The target is a bacterial DUF4397 domain-containing protein, possibly a single domain of it, with the sequence: MAAGAASARNTTAFAAETKIVSLYATVPVFVKFGDSTVTAASTDHYFPAGLYYDIAIGGDQAGHYTHLAVLRSGTTSGDVYLSEKE

Its site is a tyrosine-rich surface of strands and adjoining loops. The starting binder is an antibody Fv: VH: EVQLVQSGAEVKKPGASVKVSCKASGYTSDRSIYHWVRQAPGQGLEWIGGILVIFGAAKYRQKFQGRVTMTADTSTSTVYMELSSLRSEDTAVYYCARQGLPSADSSSGHYRVVWGQGTLVTVSS VL: DVQVTQSPSSLSASVGDRVTITCRSSQSIDPGNYANSLSWYLHKPGKAPQLLIYETSNRASGVPDRFSGSGSGTDFTLTISSLQPEDFATYYCMQQDGTTWTFGQGTKVEIK

Here is the predicted structure of the unmutated complex.
Amino acid sequence: MAAGAASARNTTAFAAETKIVSLYATVPVFVKFGDSTVTAASTDHYFPAGLYYDIAIGGDQAGHYTHLAVLRSGTTSGDVYLSEKE
Amino acid sequence: EVQLVQSGAEVKKPGASVKVSCKASGYTSDRSIYHWVRQAPGQGLEWIGGILVIFGAAKYRQKFQGRVTMTADTSTSTVYMELSSLRSEDTAVYYCARQGLPSADSSSGHYRVVWGQGTLVTVSS
Amino acid sequence: DVQVTQSPSSLSASVGDRVTITCRSSQSIDPGNYANSLSWYLHKPGKAPQLLIYETSNRASGVPDRFSGSGSGTDFTLTISSLQPEDFATYYCMQQDGTTWTFGQGTKVEIK
């Protein structure tokens, strides 16, 4: 997915069985999890470029997020790669 | 220790395709990028493209876009590069290289790259 | 696209000499960014490339301490403090930008 000047999110909701989302960014980004309306802002969680993350998106009693939004931190656009895990 | 073993030398005619394999042995994880780099006779090293295995995403240098396809078979720890519409200038030694992706929670944050032995592809008319 | 230029294209030197190779990138490199970094490689005919320096100045495992890297921004240097017989080879700088690699054109170090 694109990491650009405007907030972007995954189009297809995470699958119901997904427990972990793997994330890898090629530029620094701000990230926010939520529903199909989520947007990322510069006050959201910062993720540096070039590091692999496995992120729990909710659990048994909490439900899980269906979307994440990304916003580039600097002036250079790049990509965010996502993979869903059970 | 990870080792990369590439498929054997190939001789092809112009217009054909070649598919080179790169098999990882030893401890490996899908948290990696496999790069393909070539060196033609008398030339320097040239990056062709790479594949992020766990994400199933490939990126190619623009001059190869449309002629190259990179794939990964995680069940056999093997990646492939297929180059089509071969020309004599594609004669080169083709290398695969595995780059591990560092993790925020990993105690080993060191950058590590392992190279295959190379595969000679000769394109002769 | 990122462009990477090495200087010189070739040089002649004697065993024991101090050798300096420079690398200039069209794109600035941020420290501590694993997706935007500069590396140095050694390459001999018939062998796979050998990583010497990663992330500007870190020696790869097994690389002798006569090899050192330095630089910042767009300008980088590989130094061999006392050239040994096994160091006659072609050297490449390589910039990683995201998932892409860009090699310099190479510097051939020959015996004088």

Numbering runs sequentially along each chain. Binder residues are marked heavy or light, and unmarked residues belong to the target. All structures here are computed models, and the outcomes drawn from them are predictions rather than measurements. Each variant is made from and compared with the baseline, the best design so far.

The first variant combines heavy F55G and heavy A57I in CDR-H2. Heavy F55 lies across S22, Y24, Y52, Y81, L82 and S83, while heavy A57 touches Y81. The modelled interface deteriorates. The isoleucine still meets Y81, but the glycine makes no lasting contact. Losing the ring probably leaves the strand surface uncovered, and a new salt bridge from heavy R31 to D54, near the like-charged K85, does not compensate.

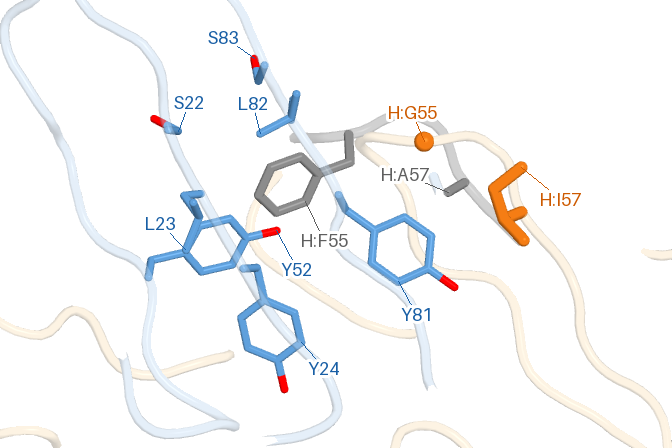
Heavy F55G and heavy A57I beside Y24, Y52 and Y81, with old side chains gray, new ones orange and target residues blue. Dashes in these pictures mark polar contacts in a single prediction; only those that persist from model to model count as bonds in the text.

Heavy L52I and heavy P102R alter a leucine resting on Y81 and a CDR-H3 proline that touches L51 and pairs its backbone with that of Y52. Predicted binding is essentially unchanged, and the baseline stays. Both replacements keep these contacts, and heavy R31 gains a salt bridge to D54. The arginine's aliphatic stem plausibly stands in for the proline ring.

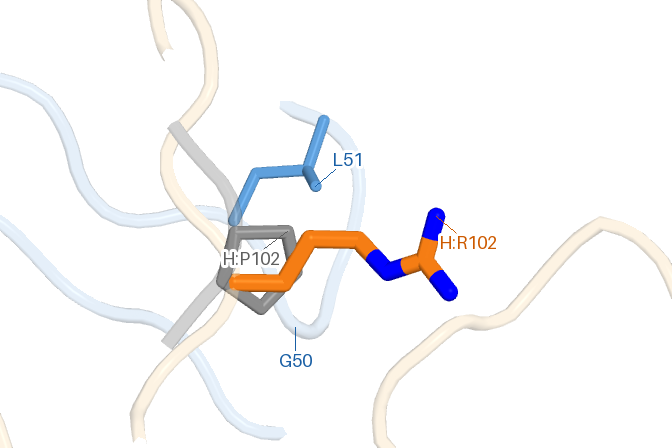
Heavy P102R beside G50 and L51.

Heavy I54L is paired with light G98H, at positions that respectively lean on Y52 and graze T26. The variant is predicted to bind more weakly. The leucine adds contact with S83 and the histidine hydrogen-bonds to the T26 backbone, but light A35 loses its hold on T26 and A49. The added bulk may displace CDR-L1 from the target's loops.

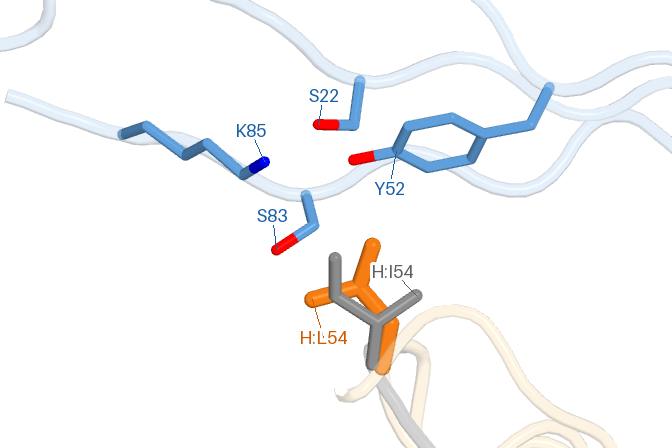
Heavy I54L with S22, Y52, S83 and K85.

Heavy L52F and heavy A104Y introduce aromatic rings. The original leucine touches Y81, and the alanine sits against Y53 while bonding backbone to backbone with Y52. The calculation disfavors the pair. These contacts persist and the phenylalanine also reaches Y24, so the contacts do not explain the decline.

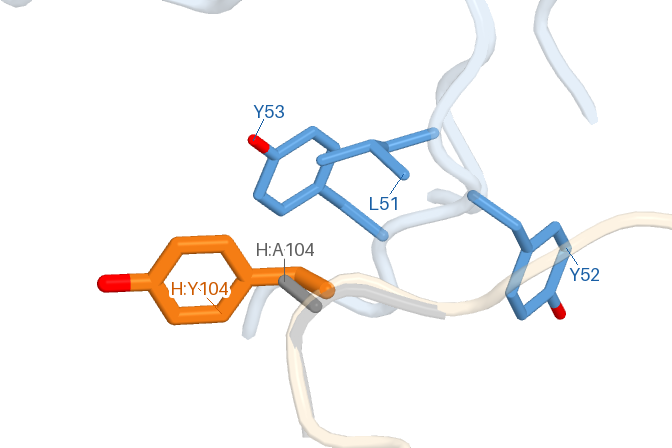
Heavy A104Y with L51, Y52 and Y53.

Heavy A104Y, beside Y53, is next combined with light N33F, where the asparagine only skims A49. The modelled interaction stays about as strong, and neither change is kept. The tyrosine preserves the alanine's contacts, and the phenylalanine settles against P28 and A49. This points toward heavy L52F as the earlier liability, unless light N33F masks a cost of the tyrosine.

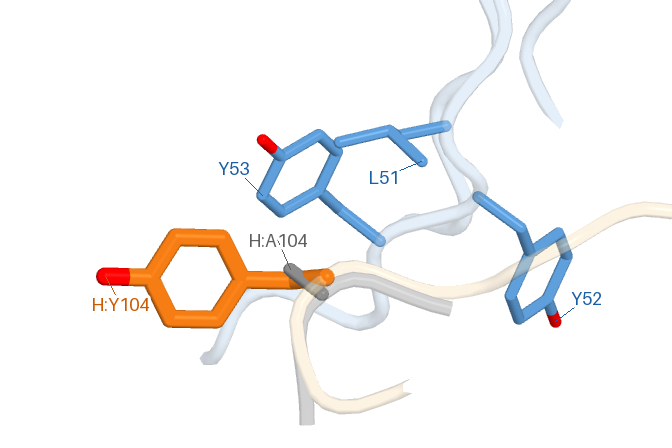
Heavy A104Y alongside the target segment L51 to Y53.

Heavy L52P and heavy I54V replace CDR-H2 residues lying against Y81 and Y52, respectively. Predicted binding is reduced. The proline keeps Y81, the valine meets S83 instead of Y52, and salt bridges form to D54 and D79, yet heavy F55 loses S22, Y24 and Y52. Proline restricts the backbone and may reshape the loop that positions this ring.

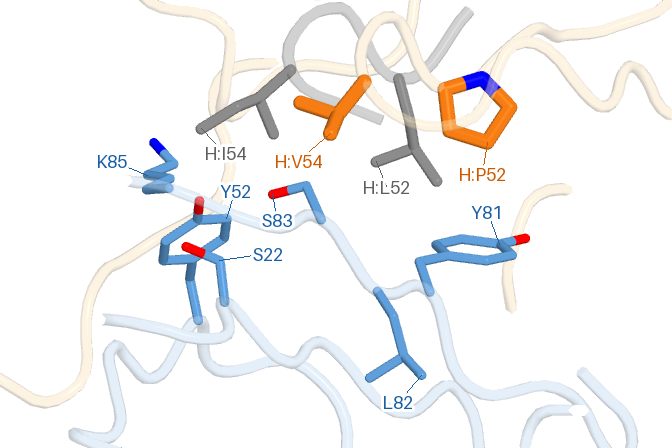
Heavy L52P and heavy I54V near Y52, Y81 and S83.

In the variant carrying heavy S103F and light Y34Q, the outgoing serine brushes Y52 and the outgoing tyrosine covers G50 and L51. The calculation shows no clear preference, so the baseline stands. The phenylalanine rests on Y52, whereas the glutamine scarcely reaches G50 and light A35 leaves A49. A gain and a loss may cancel.

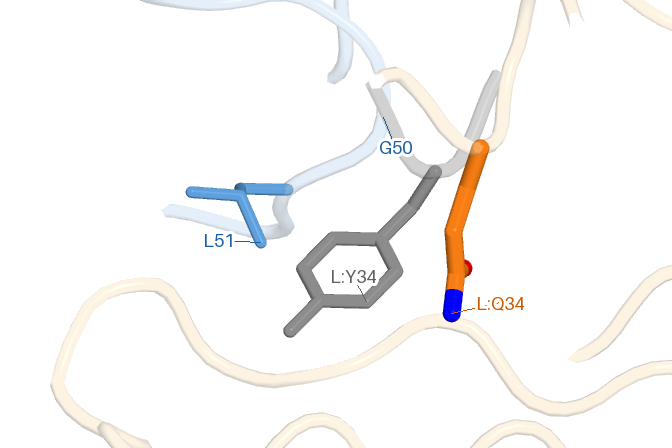
Light Y34Q beside G50 and L51.

Heavy R31E reverses a charge next to Y52, and light Y34L replaces the ring over G50 and L51. Predicted binding is much the same, and the changes are not retained. Both new residues keep those contacts, while heavy L52 extends to Y24. Nonpolar contact here apparently requires neither a positive charge nor an aromatic ring.

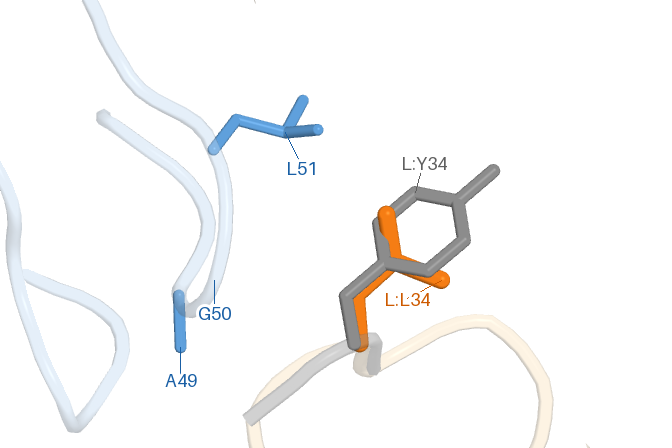
Light Y34L with A49, G50 and L51.

Heavy G100E and heavy L101M affect a glycine without stable target contact and a leucine touching Y24 and Y52. The modelled interface neither improves nor deteriorates appreciably, leaving the baseline in place. The glutamate finds no partner, and the methionine keeps only Y24. Another hydrophobic side chain seems an adequate substitute for the leucine.

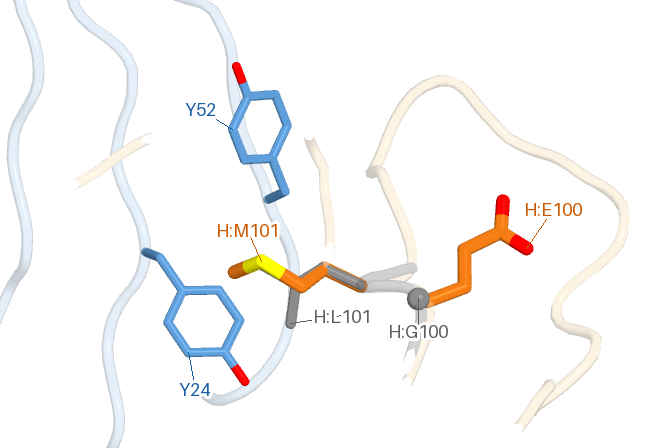
Heavy G100E and heavy L101M with Y24 and Y52.

Heavy P102R returns together with heavy A104H. The proline and alanine touch L51 and Y53, respectively, and both hydrogen-bond to the Y52 backbone. This variant is predicted to bind more tightly and becomes the baseline, with both changes carried forward. The new residues keep the same partners, so the reason is uncertain, although longer side chains may cover this segment more fully. The arginine's earlier neutral showing suggests a role for the histidine, but neither change is tested alone.

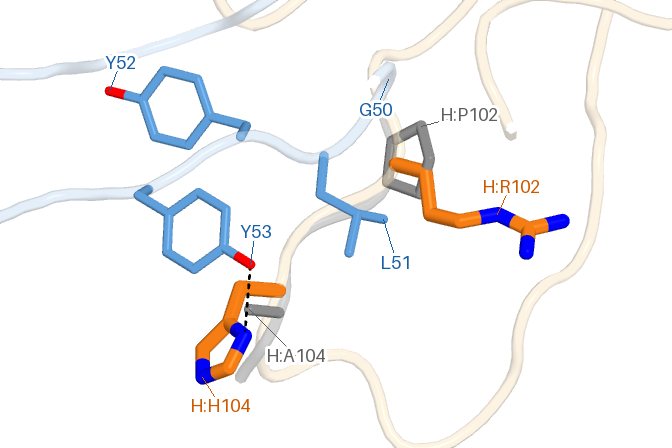
Heavy P102R and heavy A104H along G50, L51, Y52 and Y53.

Heavy F55W enlarges the ring spanning the strand surface, while light Y34N replaces a tyrosine that covers G50 and L51 and, in this baseline, shares a backbone hydrogen bond with A49. The modelled interaction gets weaker. The tryptophan bonds to the L82 backbone but gives up S22 and S83, and the asparagine loses the A49 bond. The indole may fit less well than a phenyl ring, though either change could be responsible.

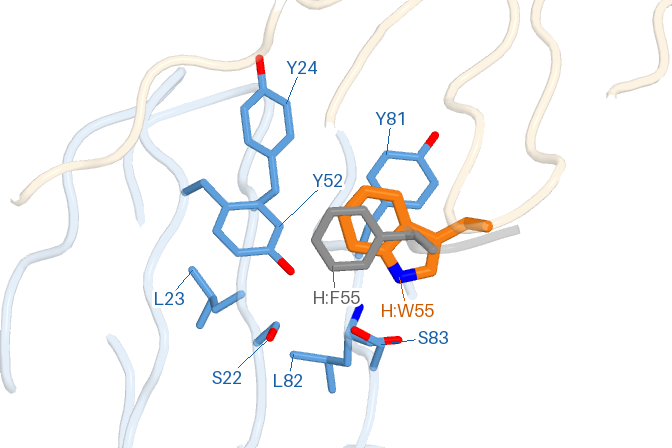
Heavy F55W among Y24, Y52, Y81 and L82.

Heavy F55T is joined by heavy R102W, exchanging that same ring and the arginine that lies along L51 and Y52. Predicted binding is sharply reduced. No reliable bound arrangement emerges, so new contacts cannot be assigned. A small polar residue probably cannot replace the phenylalanine among the tyrosines, and the bulky tryptophan may also interfere.

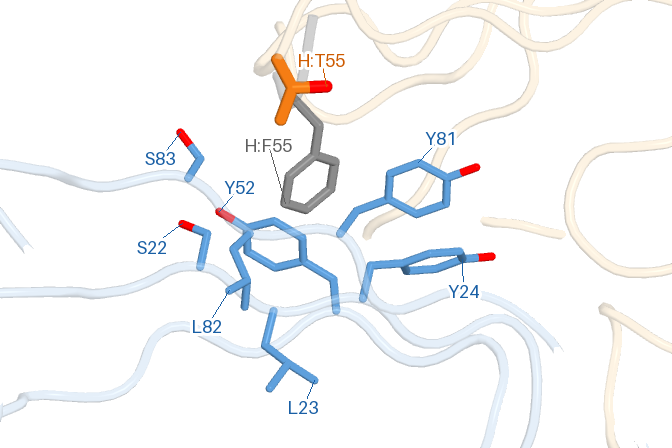
Heavy F55T, laid onto the baseline's pose, with Y24, Y52 and Y81.

Heavy K59R and light N33F modify marginal contacts, the lysine's with D79 and the asparagine's with P28 and A49. The variant is disfavored by the calculation. Nevertheless, the arginine forms a salt bridge with D79 and a hydrogen bond with Y81, and the phenylalanine sits on P28 and A49. These apparent gains leave the result unexplained.

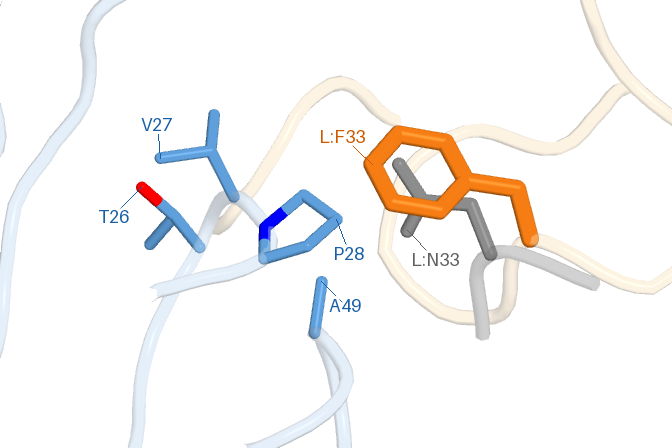
Light N33F near T26, V27, P28 and A49.

Heavy R31M and heavy L52N replace an arginine that touches Y52 and pairs with D54, and the leucine against Y81. The modelled interface deteriorates severely, and the binder can no longer be placed with confidence. Methionine cannot form the salt bridge, and asparagine puts a polar amide where leucine met an aromatic ring. Since glutamate is tolerated at heavy 31 in an earlier background, the asparagine is the likelier cause.

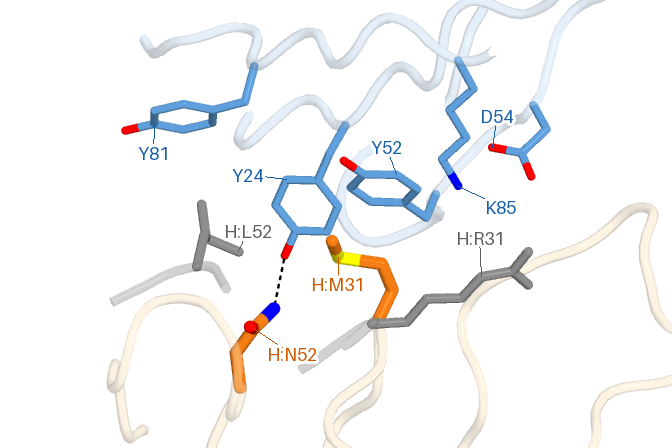
Heavy R31M and heavy L52N with Y52, D54 and Y81.

Heavy I54V is now paired with light T99V. The isoleucine leans on Y52, and the CDR-L3 threonine lightly touches T26 and Y81. Predicted binding is improved, and both changes enter the baseline. Heavy V54 hydrogen-bonds through its backbone to S83, while light V99 rests against Y81. Exchanging a hydroxyl for a methyl plausibly suits that ring, though the contributions are not separated. The earlier decline with heavy I54V may therefore reflect the accompanying proline.

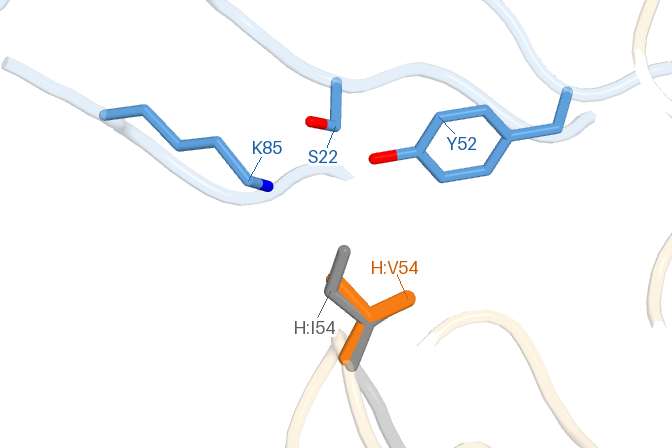
Heavy I54V with S22, Y52 and K85.

Heavy R31L and heavy L101S alter the arginine engaging Y52 and D54 and the leucine spanning Y24 and Y52. The variant is predicted to bind far more weakly, and its position on the target is too uncertain to describe. Serine probably offers too little hydrophobic surface where leucine or methionine suffices, and losing the salt bridge may add to the cost.

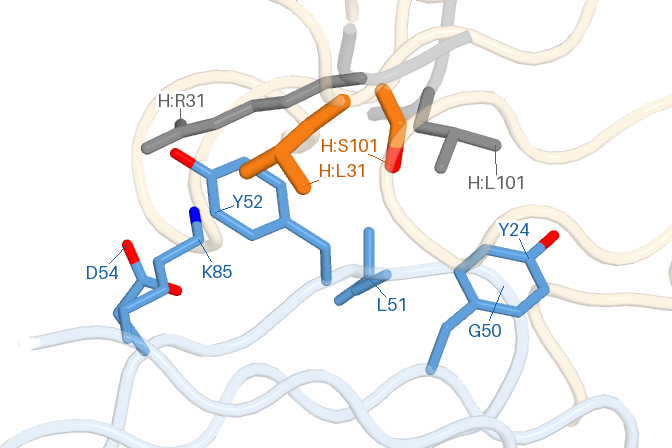
Heavy R31L and heavy L101S with Y24, Y52 and D54.

The best design overall carries heavy I54V, heavy P102R, heavy A104H and light T99V. Its interface is modelled with confidence, and it is predicted to bind far more tightly than the starting design. Its sequence is: VH: EVQLVQSGAEVKKPGASVKVSCKASGYTSDRSIYHWVRQAPGQGLEWIGGILVVFGAAKYRQKFQGRVTMTADTSTSTVYMELSSLRSEDTAVYYCARQGLRSHDSSSGHYRVVWGQGTLVTVSS VL: DVQVTQSPSSLSASVGDRVTITCRSSQSIDPGNYANSLSWYLHKPGKAPQLLIYETSNRASGVPDRFSGSGSGTDFTLTISSLQPEDFATYYCMQQDGVTWTFGQGTKVEIK

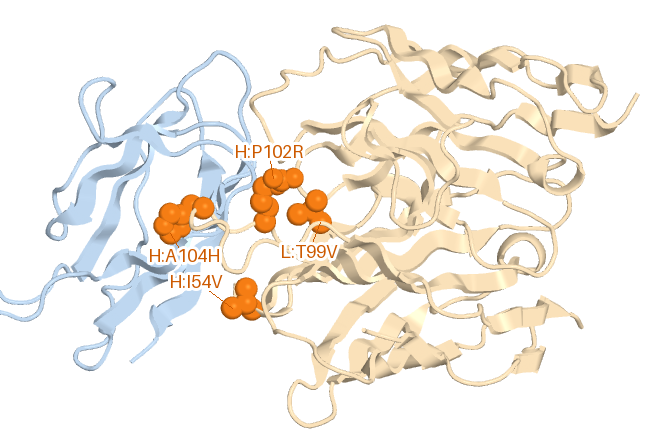
The whole final complex, with the target pale blue, the binder pale orange and side chains that differ from the start as orange spheres.

Against this target, the predictions favor well-fitted hydrophobic cover of Y24, Y52 and Y81. Phenylalanine at heavy 55 is central, supported by leucine at heavy 52 and heavy 101, where isoleucine and methionine, respectively, appear tolerated. Valines at heavy 54 and light 99 are favored together. So are arginine at heavy 102 and histidine at heavy 104, which cover L51 and Y53 while their backbones pair with Y52. In the best design, heavy R31 and heavy K59 add salt bridges to D54 and D79, and light Y34 and light A35 lie against the target's loops.

The calculation disfavors variants that replace heavy F55, put proline, an aromatic ring or a polar amide at heavy 52, or place a small polar residue at heavy 101, although each judgment rests on paired changes. Extra hydrogen bonds and salt bridges do not reliably improve predicted binding, particularly when existing packing is lost.